# Recognition of RlmN by a helical minibinder

A surface built from loops and exposed helix poses an awkward chemical problem: its nonpolar groups lie among charges and backbone atoms that water already solvates well. The site considered here, on the probable dual-specificity RNA methyltransferase RlmN from Slackia, mixed methionine, proline and phenylalanine with acidic, basic and neutral polar residues. All structures and changes in binding described here were computed, and none was measured.

Target sequence: MRPYKELSLAEAATAIKELDLPAFRARQIAQWVYGKGAASYDEMTNLSRSLRERLAVELPLYTPRIVDRQISQDGTRKYIVAFHDGASTEMVAMPYGNRLTVCFSTQVGCAMQCSFCATGKEGFTRNLVPGEMVDQIILAEKDMGTRVSNVVSMGQGEPLLNLENLSAALEILNDPAYRGIGARHIVVSTCGIVQGIRAFADIGEQYVLAVSLHSAIQETRDMIMPRVANQPIDALIEAIQEYDRKTHRRVTFEYVLIQGMNDDRRHIDALIDICRRTHSNVNLIELNEIEESPFRPSGRKVSLEFVKRLKSAGIEASIRDSRGSDIAGACGQLKNERARLCSDT

Starting binder, 88 residues: MSEVEKLYKKLLKYIRKYGFVNLKMAKEFYEDMEKSGVKDPEAKDMLFKLMYIVKQAVKNELGEKNEEAKKLRKKFLKKLREYKKKRR

Structure prediction before any mutation:
């Protein structure tokens, strides 16, 4: 009676075998669920009615629903997705010309709190299971009418604290038989869980790893990312160097520029030093203001100066596109807006 | 400025030693902040950033349901709102 969407592809194949069904049924069901986005067994018309009824009892298939949708002027859509157990999470679909990028969640809530970020205001509730992560992509495709080409784990949750479920979901997203998203278009963004990075290096597929650094100065990072104070920058660098040795892949450092916190000369010099000690590039983020927060963006001029200084030091750097700001679709804002909307009803 | 540095160092000590800021620590920080008498605009700006960090840490540690924490967070929020209005 374990729900179908809790299972990896390998576990689903085992479950089908244990039901005394032919092995090809595992692939057939996965194609309906993850390839075609079927919401129930009743949609799987090449299965007999009696088989569909049996599967609904023995491998329940739960399909989440969109319970809130906001559409930005730039075409970005912010969703609240409700799961069968009453939990909900946020995800964002961001069109870029012919590409569609989904920012998906890996947990309900987040165990890791950034001081400038709204993510995790409600705290941690549970891990998302493999099918629940994939469903976010499928729901976005159905709503947008466009195939998702890129995914990033920058929604709710710390993905490396849910690595087993994440890895199973990414396998489904990457598989040409189902979602067919190329590994280089799958970005796992972590707040810097050292042992999680080491375990991620052992997965063997070439997904992109991004690390939310936000300061190259330990004391500043402790202040703005207090829940990772037990993950010191030096240990993080060692894990990134190990990741490079195992995978031959660089890491993207994510760095939000905060006026008067991490945007002075001492901080840029420290960032350059870290980048020289690792195989890495830098993605700068311009802060989205939160109503209650005294944190302010450093400004476009400072962002361009950081890019210039990094590039002059031989470090690849860019500024992240700002999407969905008119609907609070940026990292960490989605849960708070939903809470306000629900309380008004 | 040196008063804000003391508060910064104290908050950093809590974070490094414990990985969180509990209710007792947050009350102590609030009292120290009130006694500090910071008037310099740049020092005040940093002070309000520290205040927000502590408010968020209390929320993350104790959630929305602890009434004593809720009262303290309201005190912090009132100060933050007053600062933001004056800054405009």
């Amino acid at each position: 009676m374990r729900p179908y969407k809790e299972l990896s592809l390998a576990e689903a194949a085992t479950a089908i075998k244990e039901l005394d069904l032919p092995a090809f049924r595992a692939r057939q069901i996965a194609q309906w669920v993850y390839g075609k986005g079927a919401a129930s067994y009743d949609e799987m018309t090449n299965l007999s009615r009696s088989l569909r009824e049996r599967l609904a009892v023995e491998l329940p298939l739960y399909t989440p629903r969109i319970v809130d949708r906001q559409i930005s002027q730039d075409g970005t859509r912010k969703y609240i997705v409700a799961f069968h157990d009453g939990a909900s999470t946020e995800m964002v679909a961001m069109p870029y010309g012919n590409r569609l990028t989904v920012c998906f969640s890996t947990q309900v809530g987040c165990a890791m709190q950034c001081s400038f970020c709204a993510t995790g205001k409600e705290g941690f509730t549970r891990n998302l299971v493999p099918g629940e992560m994939v469903d976010q992509i499928i729901l976005a495709e159905k709503d947008m009418g466009t195939r998702v080409s890129n995914v990033v784990s920058m929604g709710q949750g710390e993905p490396l604290l849910n690595l087993e479920n994440l890895s199973a979901a990414l396998e489904i997203l990457n598989d040409p038989a189902y979602r067919g998203i190329g590994a280089r278009h799958i970005v796992v963004s972590t707040c810097g869980i050292v042992q999680g990075i080491r375990a991620f290096a052992d997965i063997g597929e070439q997904y992109v790893l991004a690390v939310s650094l936000h300061s190259a100065i330990q004391e500043t990072r402790d202040m703005i990312m207090p829940r990772v104070a037990n993950q010191p920058i030096d240990a993080l660098i060692e894990a990134i160097q190990e990741y490079d040795r195992k995978t031959h892949r660089r890491v993207t450092f994510e760095y939000v520029l905060i006026q008067g916190m991490n945007d002075d000369r001492r901080h840029i010099d420290a960032l350059i030093d870290i980048c020289r000690r690792t195989h890495s590039n830098v993605n700068l983020i311009e802060l989205n203001e939160i109503e209650e927060s005294p944190f302010r963006p450093s400004g476009r001029k400072v962002s361009l100066e950081f890019v210039k200084r990094l590039k002059s030091a031989g470090i690849e750097a860019s500024i992240r596109d700002s999407r969905g700001s008119d609907i609070a679709g940026a990292c960490g804002q989605l849960k708070n807006e939903r809470a306000r909307l629900c309380s008004d009803t | 400025m040196s008063e804000v540095e003391k508060l910064y160092k104290k908050l950093l000590k809590y974070i490094r030693k414990y990985g969180f800021v509990n209710l007792k620590m947050a009350k102590e920080f609030y009292e120290d902040m009130e006694k500090s008498g910071v008037k310099d605009p740049e020092a005040k700006d940093m002070l309000f950033k520290l205040m927000y960090i502590v408010k968020q840490a209390v929320k993350n540690e104790l959630g929305e349901k602890n009434e004593e924490a809720k009262k303290l967070r309201k005190k912090f929020l009132k100060k933050l709102r007053e600062y933001k209005k004056k800054r405009r």

In the starting model, binder helix 1 lay against the target segment from Glu219 to Pro226. Helix 3 reached target Met223, Met261 and the loop from Ile290 to Arg296, which helix 4 also touched. Each variant was made from the template, meaning the best design up to that point.

## Helices 1, 3 and 4 across the site

I15V/I53K was predicted to be strongly deleterious. In the template, binder Ile15 on helix 1 rested on target Asp222, Met223 and Pro226, while Ile53 on helix 3 met target Met223 and Phe295. The variant could not be placed reliably. A charge between methionine and phenylalanine was plausibly costly, but the substitutions were not separated here.

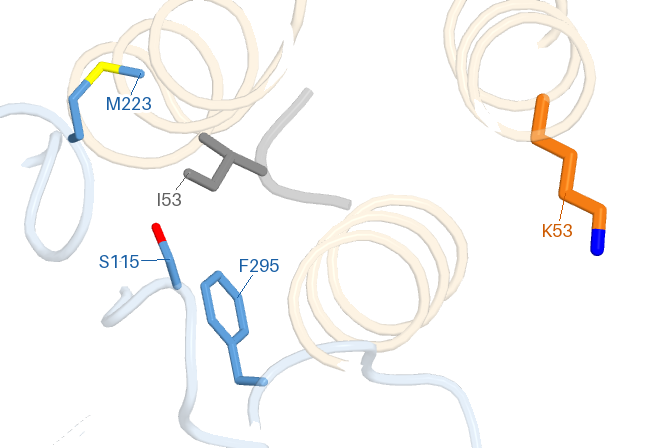
I53K laid onto the template's pose, with the old side chain in gray, the new one in orange, and target Ser115, Met223 and Phe295 in blue. Here and below, any dashes link polar atoms that lie close in one sampled model; the text counts only contacts that most of the models share.

With K49R, computed binding went down sharply. Binder Lys49, on helix 3, had lain against target Met261, Pro294 and Phe295 while donating a hydrogen bond to the backbone of Gln259. Arginine kept the charge but gave no dependable complex, suggesting that its broad guanidinium group could not reproduce this fit.

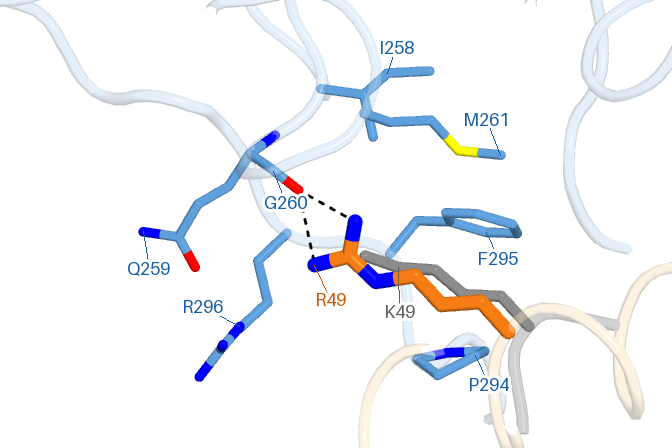
K49R near target Gln259, Met261, Pro294 and Phe295.

Predicted affinity decreased greatly for K84Y/R87E, on helix 4. Binder Lys84 had hydrogen-bonded to the backbone of target Ile290, Glu291 and Ser293, and binder Arg87 had lain beside the like charge of target Arg296. Reversing that charge might have relieved repulsion, but tyrosine could hardly replace an ammonium group among backbone carbonyls. With the variant's position unresolved, each substitution's share stayed unknown.

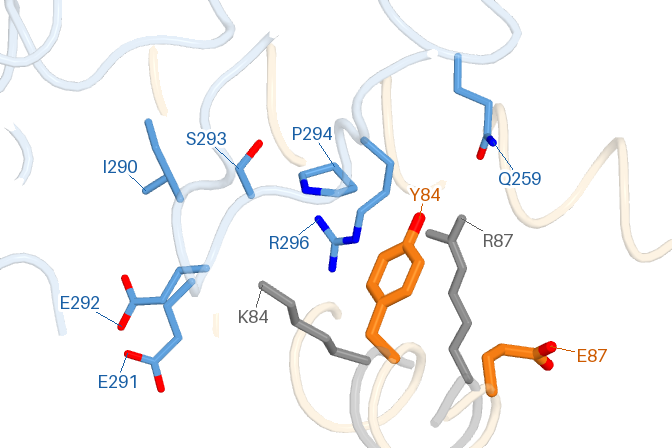
K84Y/R87E beside the target loop from Ile290 to Arg296.

## Helix 3 and the target loops

K49R/N60F was predicted to weaken binding, though less severely than K49R alone. Binder Asn60 had touched target Gln113, away from the contacts of binder Lys49. Phenylalanine may have offset part of the arginine's cost, but no trustworthy arrangement emerged to show how.

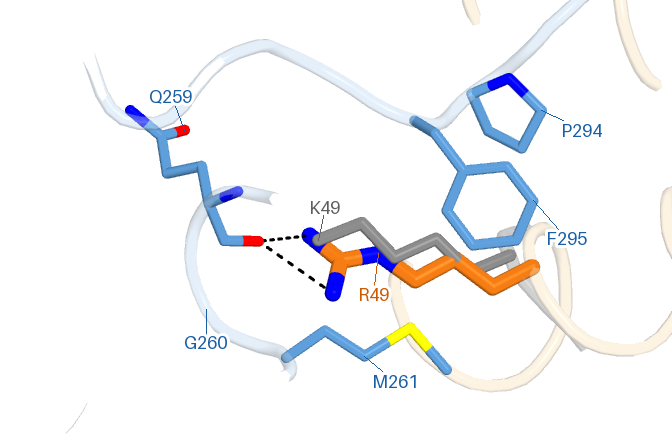
The K49R substitution of K49R/N60F, with target Gln259, Met261, Pro294 and Phe295.

Predicted binding was much weaker with Y52K. The ring of binder Tyr52 had spread over target Glu292, Ser293, Pro294 and Phe295. Lysine could in principle have paired with the glutamate, yet the variant found no definite position, so the broad ring probably mattered more than a complementary charge.

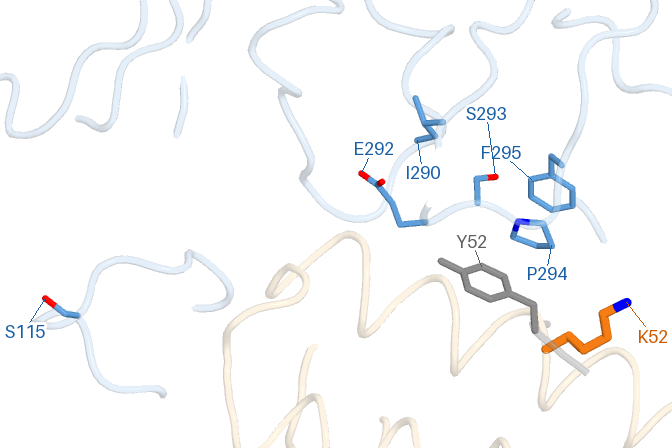
Y52K beside target Glu292, Ser293, Pro294 and Phe295.

M46D/Y52L also brought a large decrease in predicted affinity. Binder Met46 had leaned on target Met261, a poor partner for a carboxylate, while leucine at binder position 52 was nonpolar but lacked tyrosine's flat face and reach. Either change could have accounted for the ill-defined complex.

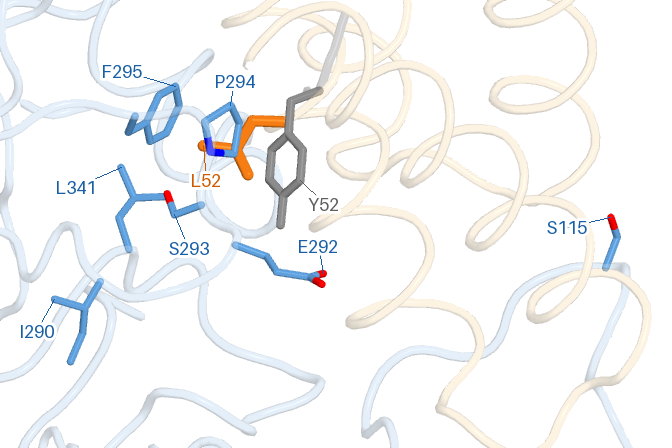
Y52L with target Ile290 and Glu292 through Phe295.

For K49P/K70E, computed binding fell steeply. Binder Lys70, on helix 4, had no persistent partner on the target, making position 49 the likelier cause. Proline removed the donor to target Gln259 and may also have distorted helix 3, although the modelled complex was too uncertain to tell.

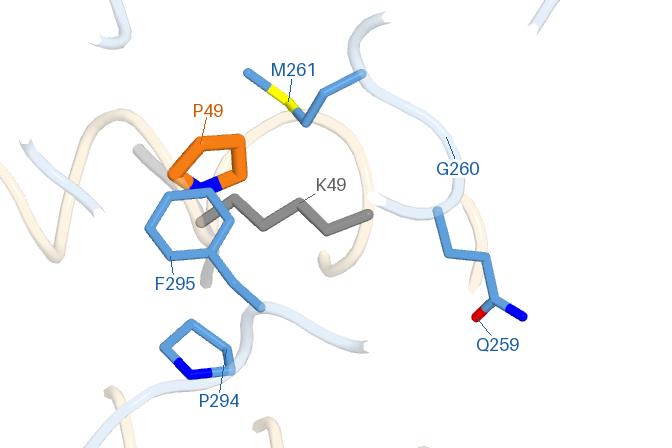
K49P laid onto the template's pose, near target Gln259, Met261 and Phe295.

K49I was predicted to be highly deleterious. Isoleucine offered hydrocarbon to target Met261, Pro294 and Phe295, but nothing to the Gln259 backbone, and no clear binding mode resulted. Nonpolar character alone appeared insufficient here.

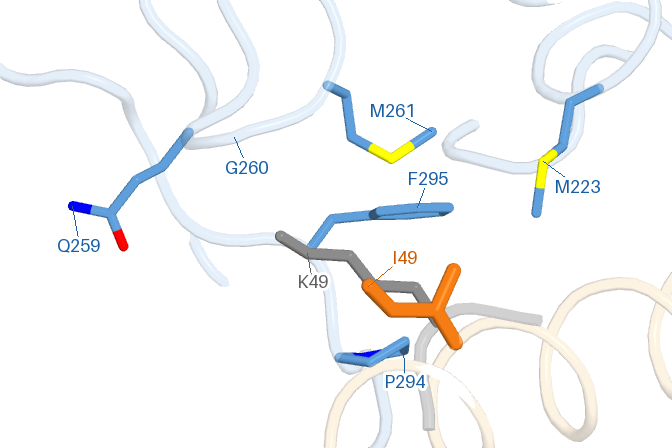
K49I among target Met223, Gln259, Met261, Pro294 and Phe295.

## Around the target methionines

I15V by itself greatly weakened predicted binding. Valine was only one carbon smaller than the isoleucine that had spanned target Asp222, Met223 and Pro226, yet the binder no longer docked convincingly. This suggested a close fit, and showed that I15V could have sufficed for the earlier I15V/I53K result, leaving the cost of I53K unknown.

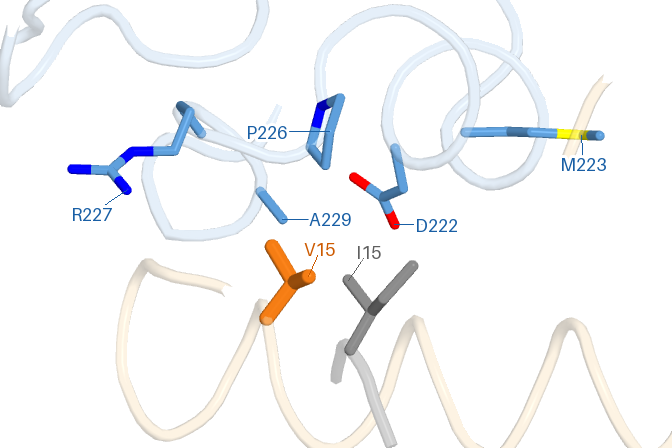
I15V facing target Asp222, Met223 and Pro226.

Computed binding went down with Y8W/E64F. Binder Tyr8, on helix 1, had rested against target Met223, whereas Glu64, in a binder loop, had only grazed target Lys121. The larger indole may have crowded the methionine, but the variant's placement was uncertain and neither substitution was examined alone.

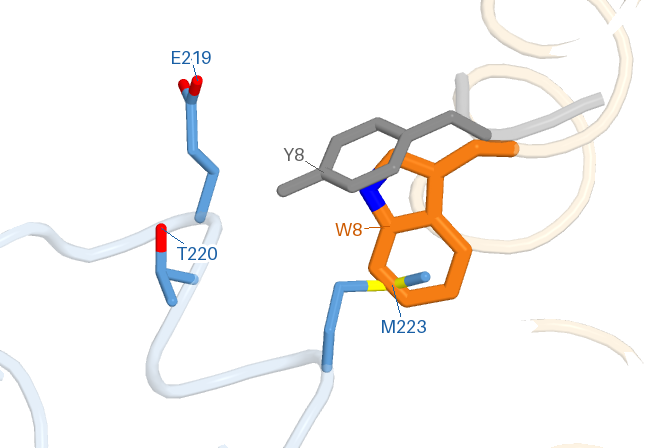
Y8W laid onto the template's pose, beside target Glu219, Thr220 and Met223.

K49Q was predicted to weaken binding severely. Glutamine could still donate a hydrogen bond, but it was shorter than lysine and uncharged, and it yielded no settled complex. Together with the arginine and isoleucine results, this implied a need for both a slender chain alongside target Met261 and Phe295 and an ammonium tip at Gln259.

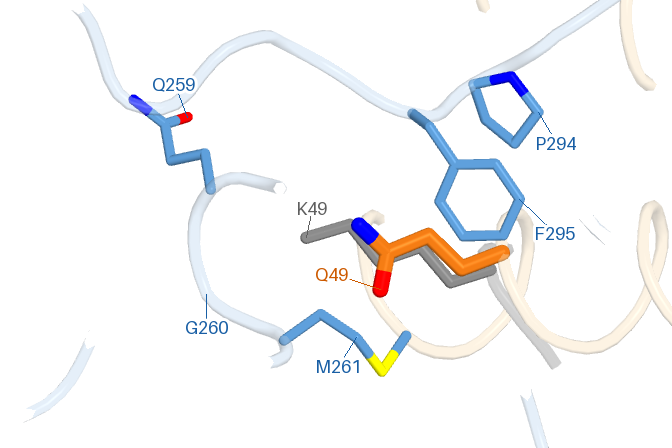
K49Q near target Gln259, Gly260, Met261 and Phe295.

## The Pro294 loop and its flanks

Predicted affinity decreased with L80Q. Binder Leu80, on helix 4, had covered target Pro294; glutamine instead hydrogen-bonded to the backbone of target Glu292. Binder Lys84 also lost its bonds to target Ile290 and Ser293. The new polar contact, formed in competition with water, apparently did not repay the loss of nonpolar cover on the proline.

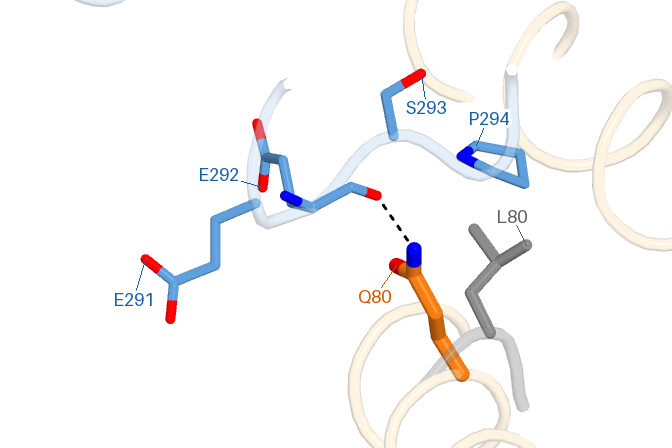
L80Q beside target Glu291, Glu292, Ser293 and Pro294.

K49A/Q56M made predicted binding far weaker. Alanine removed most of the side chain that had reached target Gln259, Met261 and Phe295, while binder Gln56, also on helix 3, had merely brushed target Ser115. No reliable geometry was obtained, but the other position 49 variants pointed to the missing lysine.

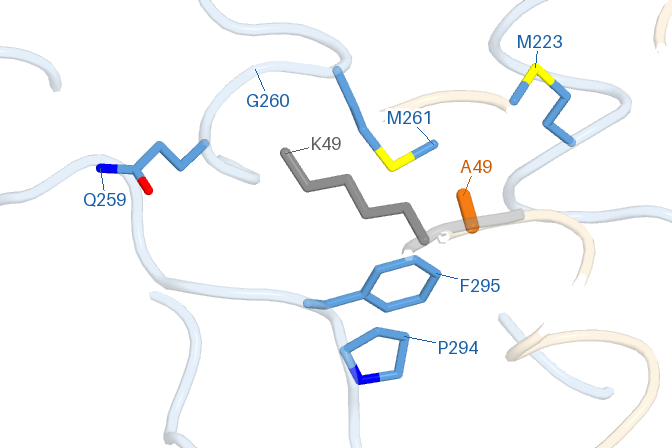
K49A with target Gln259, Met261, Pro294 and Phe295.

L80F was predicted to be strongly beneficial, and it replaced the starting design as the template. Where leucine had touched only target Pro294, phenylalanine lay across Glu292, Ser293 and Pro294. The binder shifted, bringing its Phe76 onto that proline and drawing its Tyr52 off target Glu292.

Binder Lys84 lost the same hydrogen bonds as in L80Q, so their loss could not alone explain the opposite outcomes. The likelier difference was the aromatic face, which suited the proline ring and the flat peptide groups beside it without needing a polar partner.

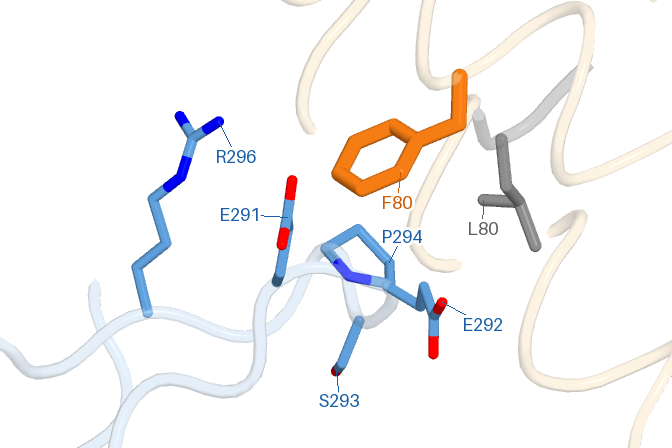
L80F with target Glu292, Ser293, Pro294 and Arg296.

On the new template, K55L/N60F increased predicted affinity, and both helix 3 substitutions were carried forward. Binder Asn60 had only skimmed target Gln113, Arg227 and Arg340, whereas Phe60 settled against Gln113 and Arg227. Binder Lys55 had formed a salt bridge with target Asp344, and Leu55 made no lasting contact. Elsewhere, binder Phe48 gained contact with target Pro294, while binder Tyr52 left target Phe295.

An aromatic ring was a reasonable partner for the planar ends and methylene chains of glutamine and arginine. A benefit from Phe60 would also agree with K49R/N60F having fared less badly than K49R, although a contribution from Leu55 could not be excluded.

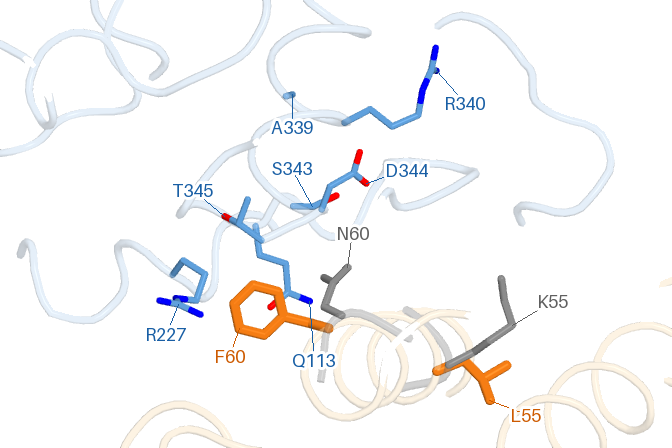
K55L/N60F with target Gln113, Arg227, Arg340 and Asp344.

With L11M/F48L, computed binding dropped sharply, and the template was retained. Binder Met11, on helix 1, still touched target Met223, and Leu48, on helix 3, still touched target Pro294. However, the binder moved, separating its Ile15 from target Asp222 and Met223, and its Met46 from target Met261. The altered shapes seemed to preserve local contacts at the expense of neighboring ones, with neither substitution identifiable as the cause.

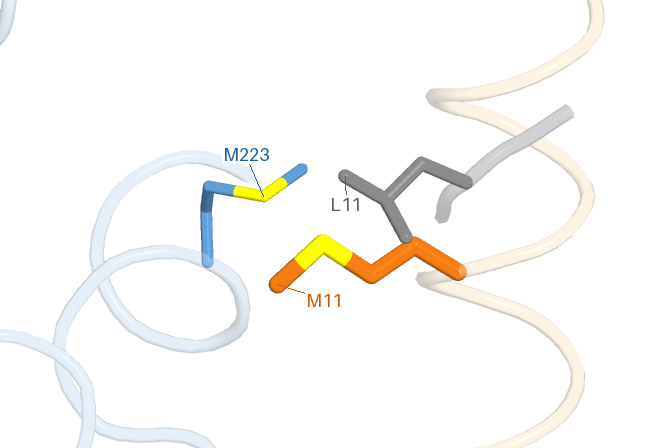
L11M beside target Met223.

## The interface as a whole

The best design was K55L/N60F/L80F, with a confidently modelled interface and far stronger predicted binding than the start.

Final sequence: MSEVEKLYKKLLKYIRKYGFVNLKMAKEFYEDMEKSGVKDPEAKDMLFKLMYIVLQAVKFELGEKNEEAKKLRKKFLKKFREYKKKRR

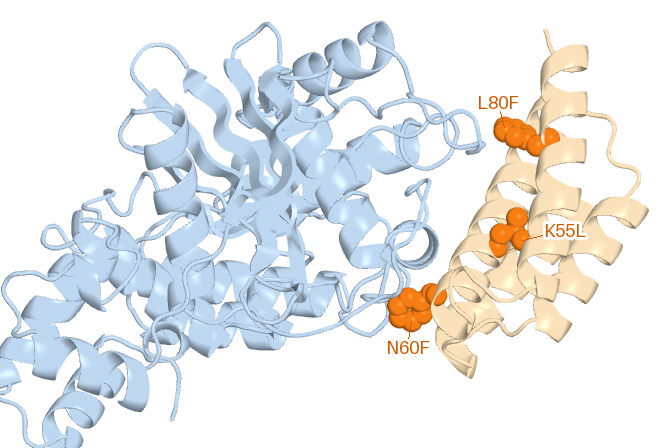
The final complex, with the target in pale blue, the binder in pale orange, and the K55L/N60F/L80F side chains as orange spheres.

The predictions favored close nonpolar cover of two target patches. Target Met223 was surrounded by binder Tyr8, Leu11, Leu12, Ile15, Leu50 and Ile53, with isoleucine clearly preferred to valine at position 15. The loop around target Pro294 carried binder Phe48, Tyr52 and Phe80, and single substitutions supported an aromatic ring at positions 52 and 80. Binder Met46 covered target Met261, and binder Phe60 probably added useful contact with target Gln113 and Arg227.

Among polar residues, the predictions most clearly favored lysine at binder position 49, bonded to the backbone of target Gln259. The best design also kept the salt bridge from binder Arg16 to target Asp222, which was never varied, and the hydrogen bond from binder Lys84 to the backbone of target Glu291. The changes to avoid, by these predictions, were replacing Lys49 even with arginine, shortening Ile15, and putting charged or polar side chains in place of the rings at positions 52 and 80.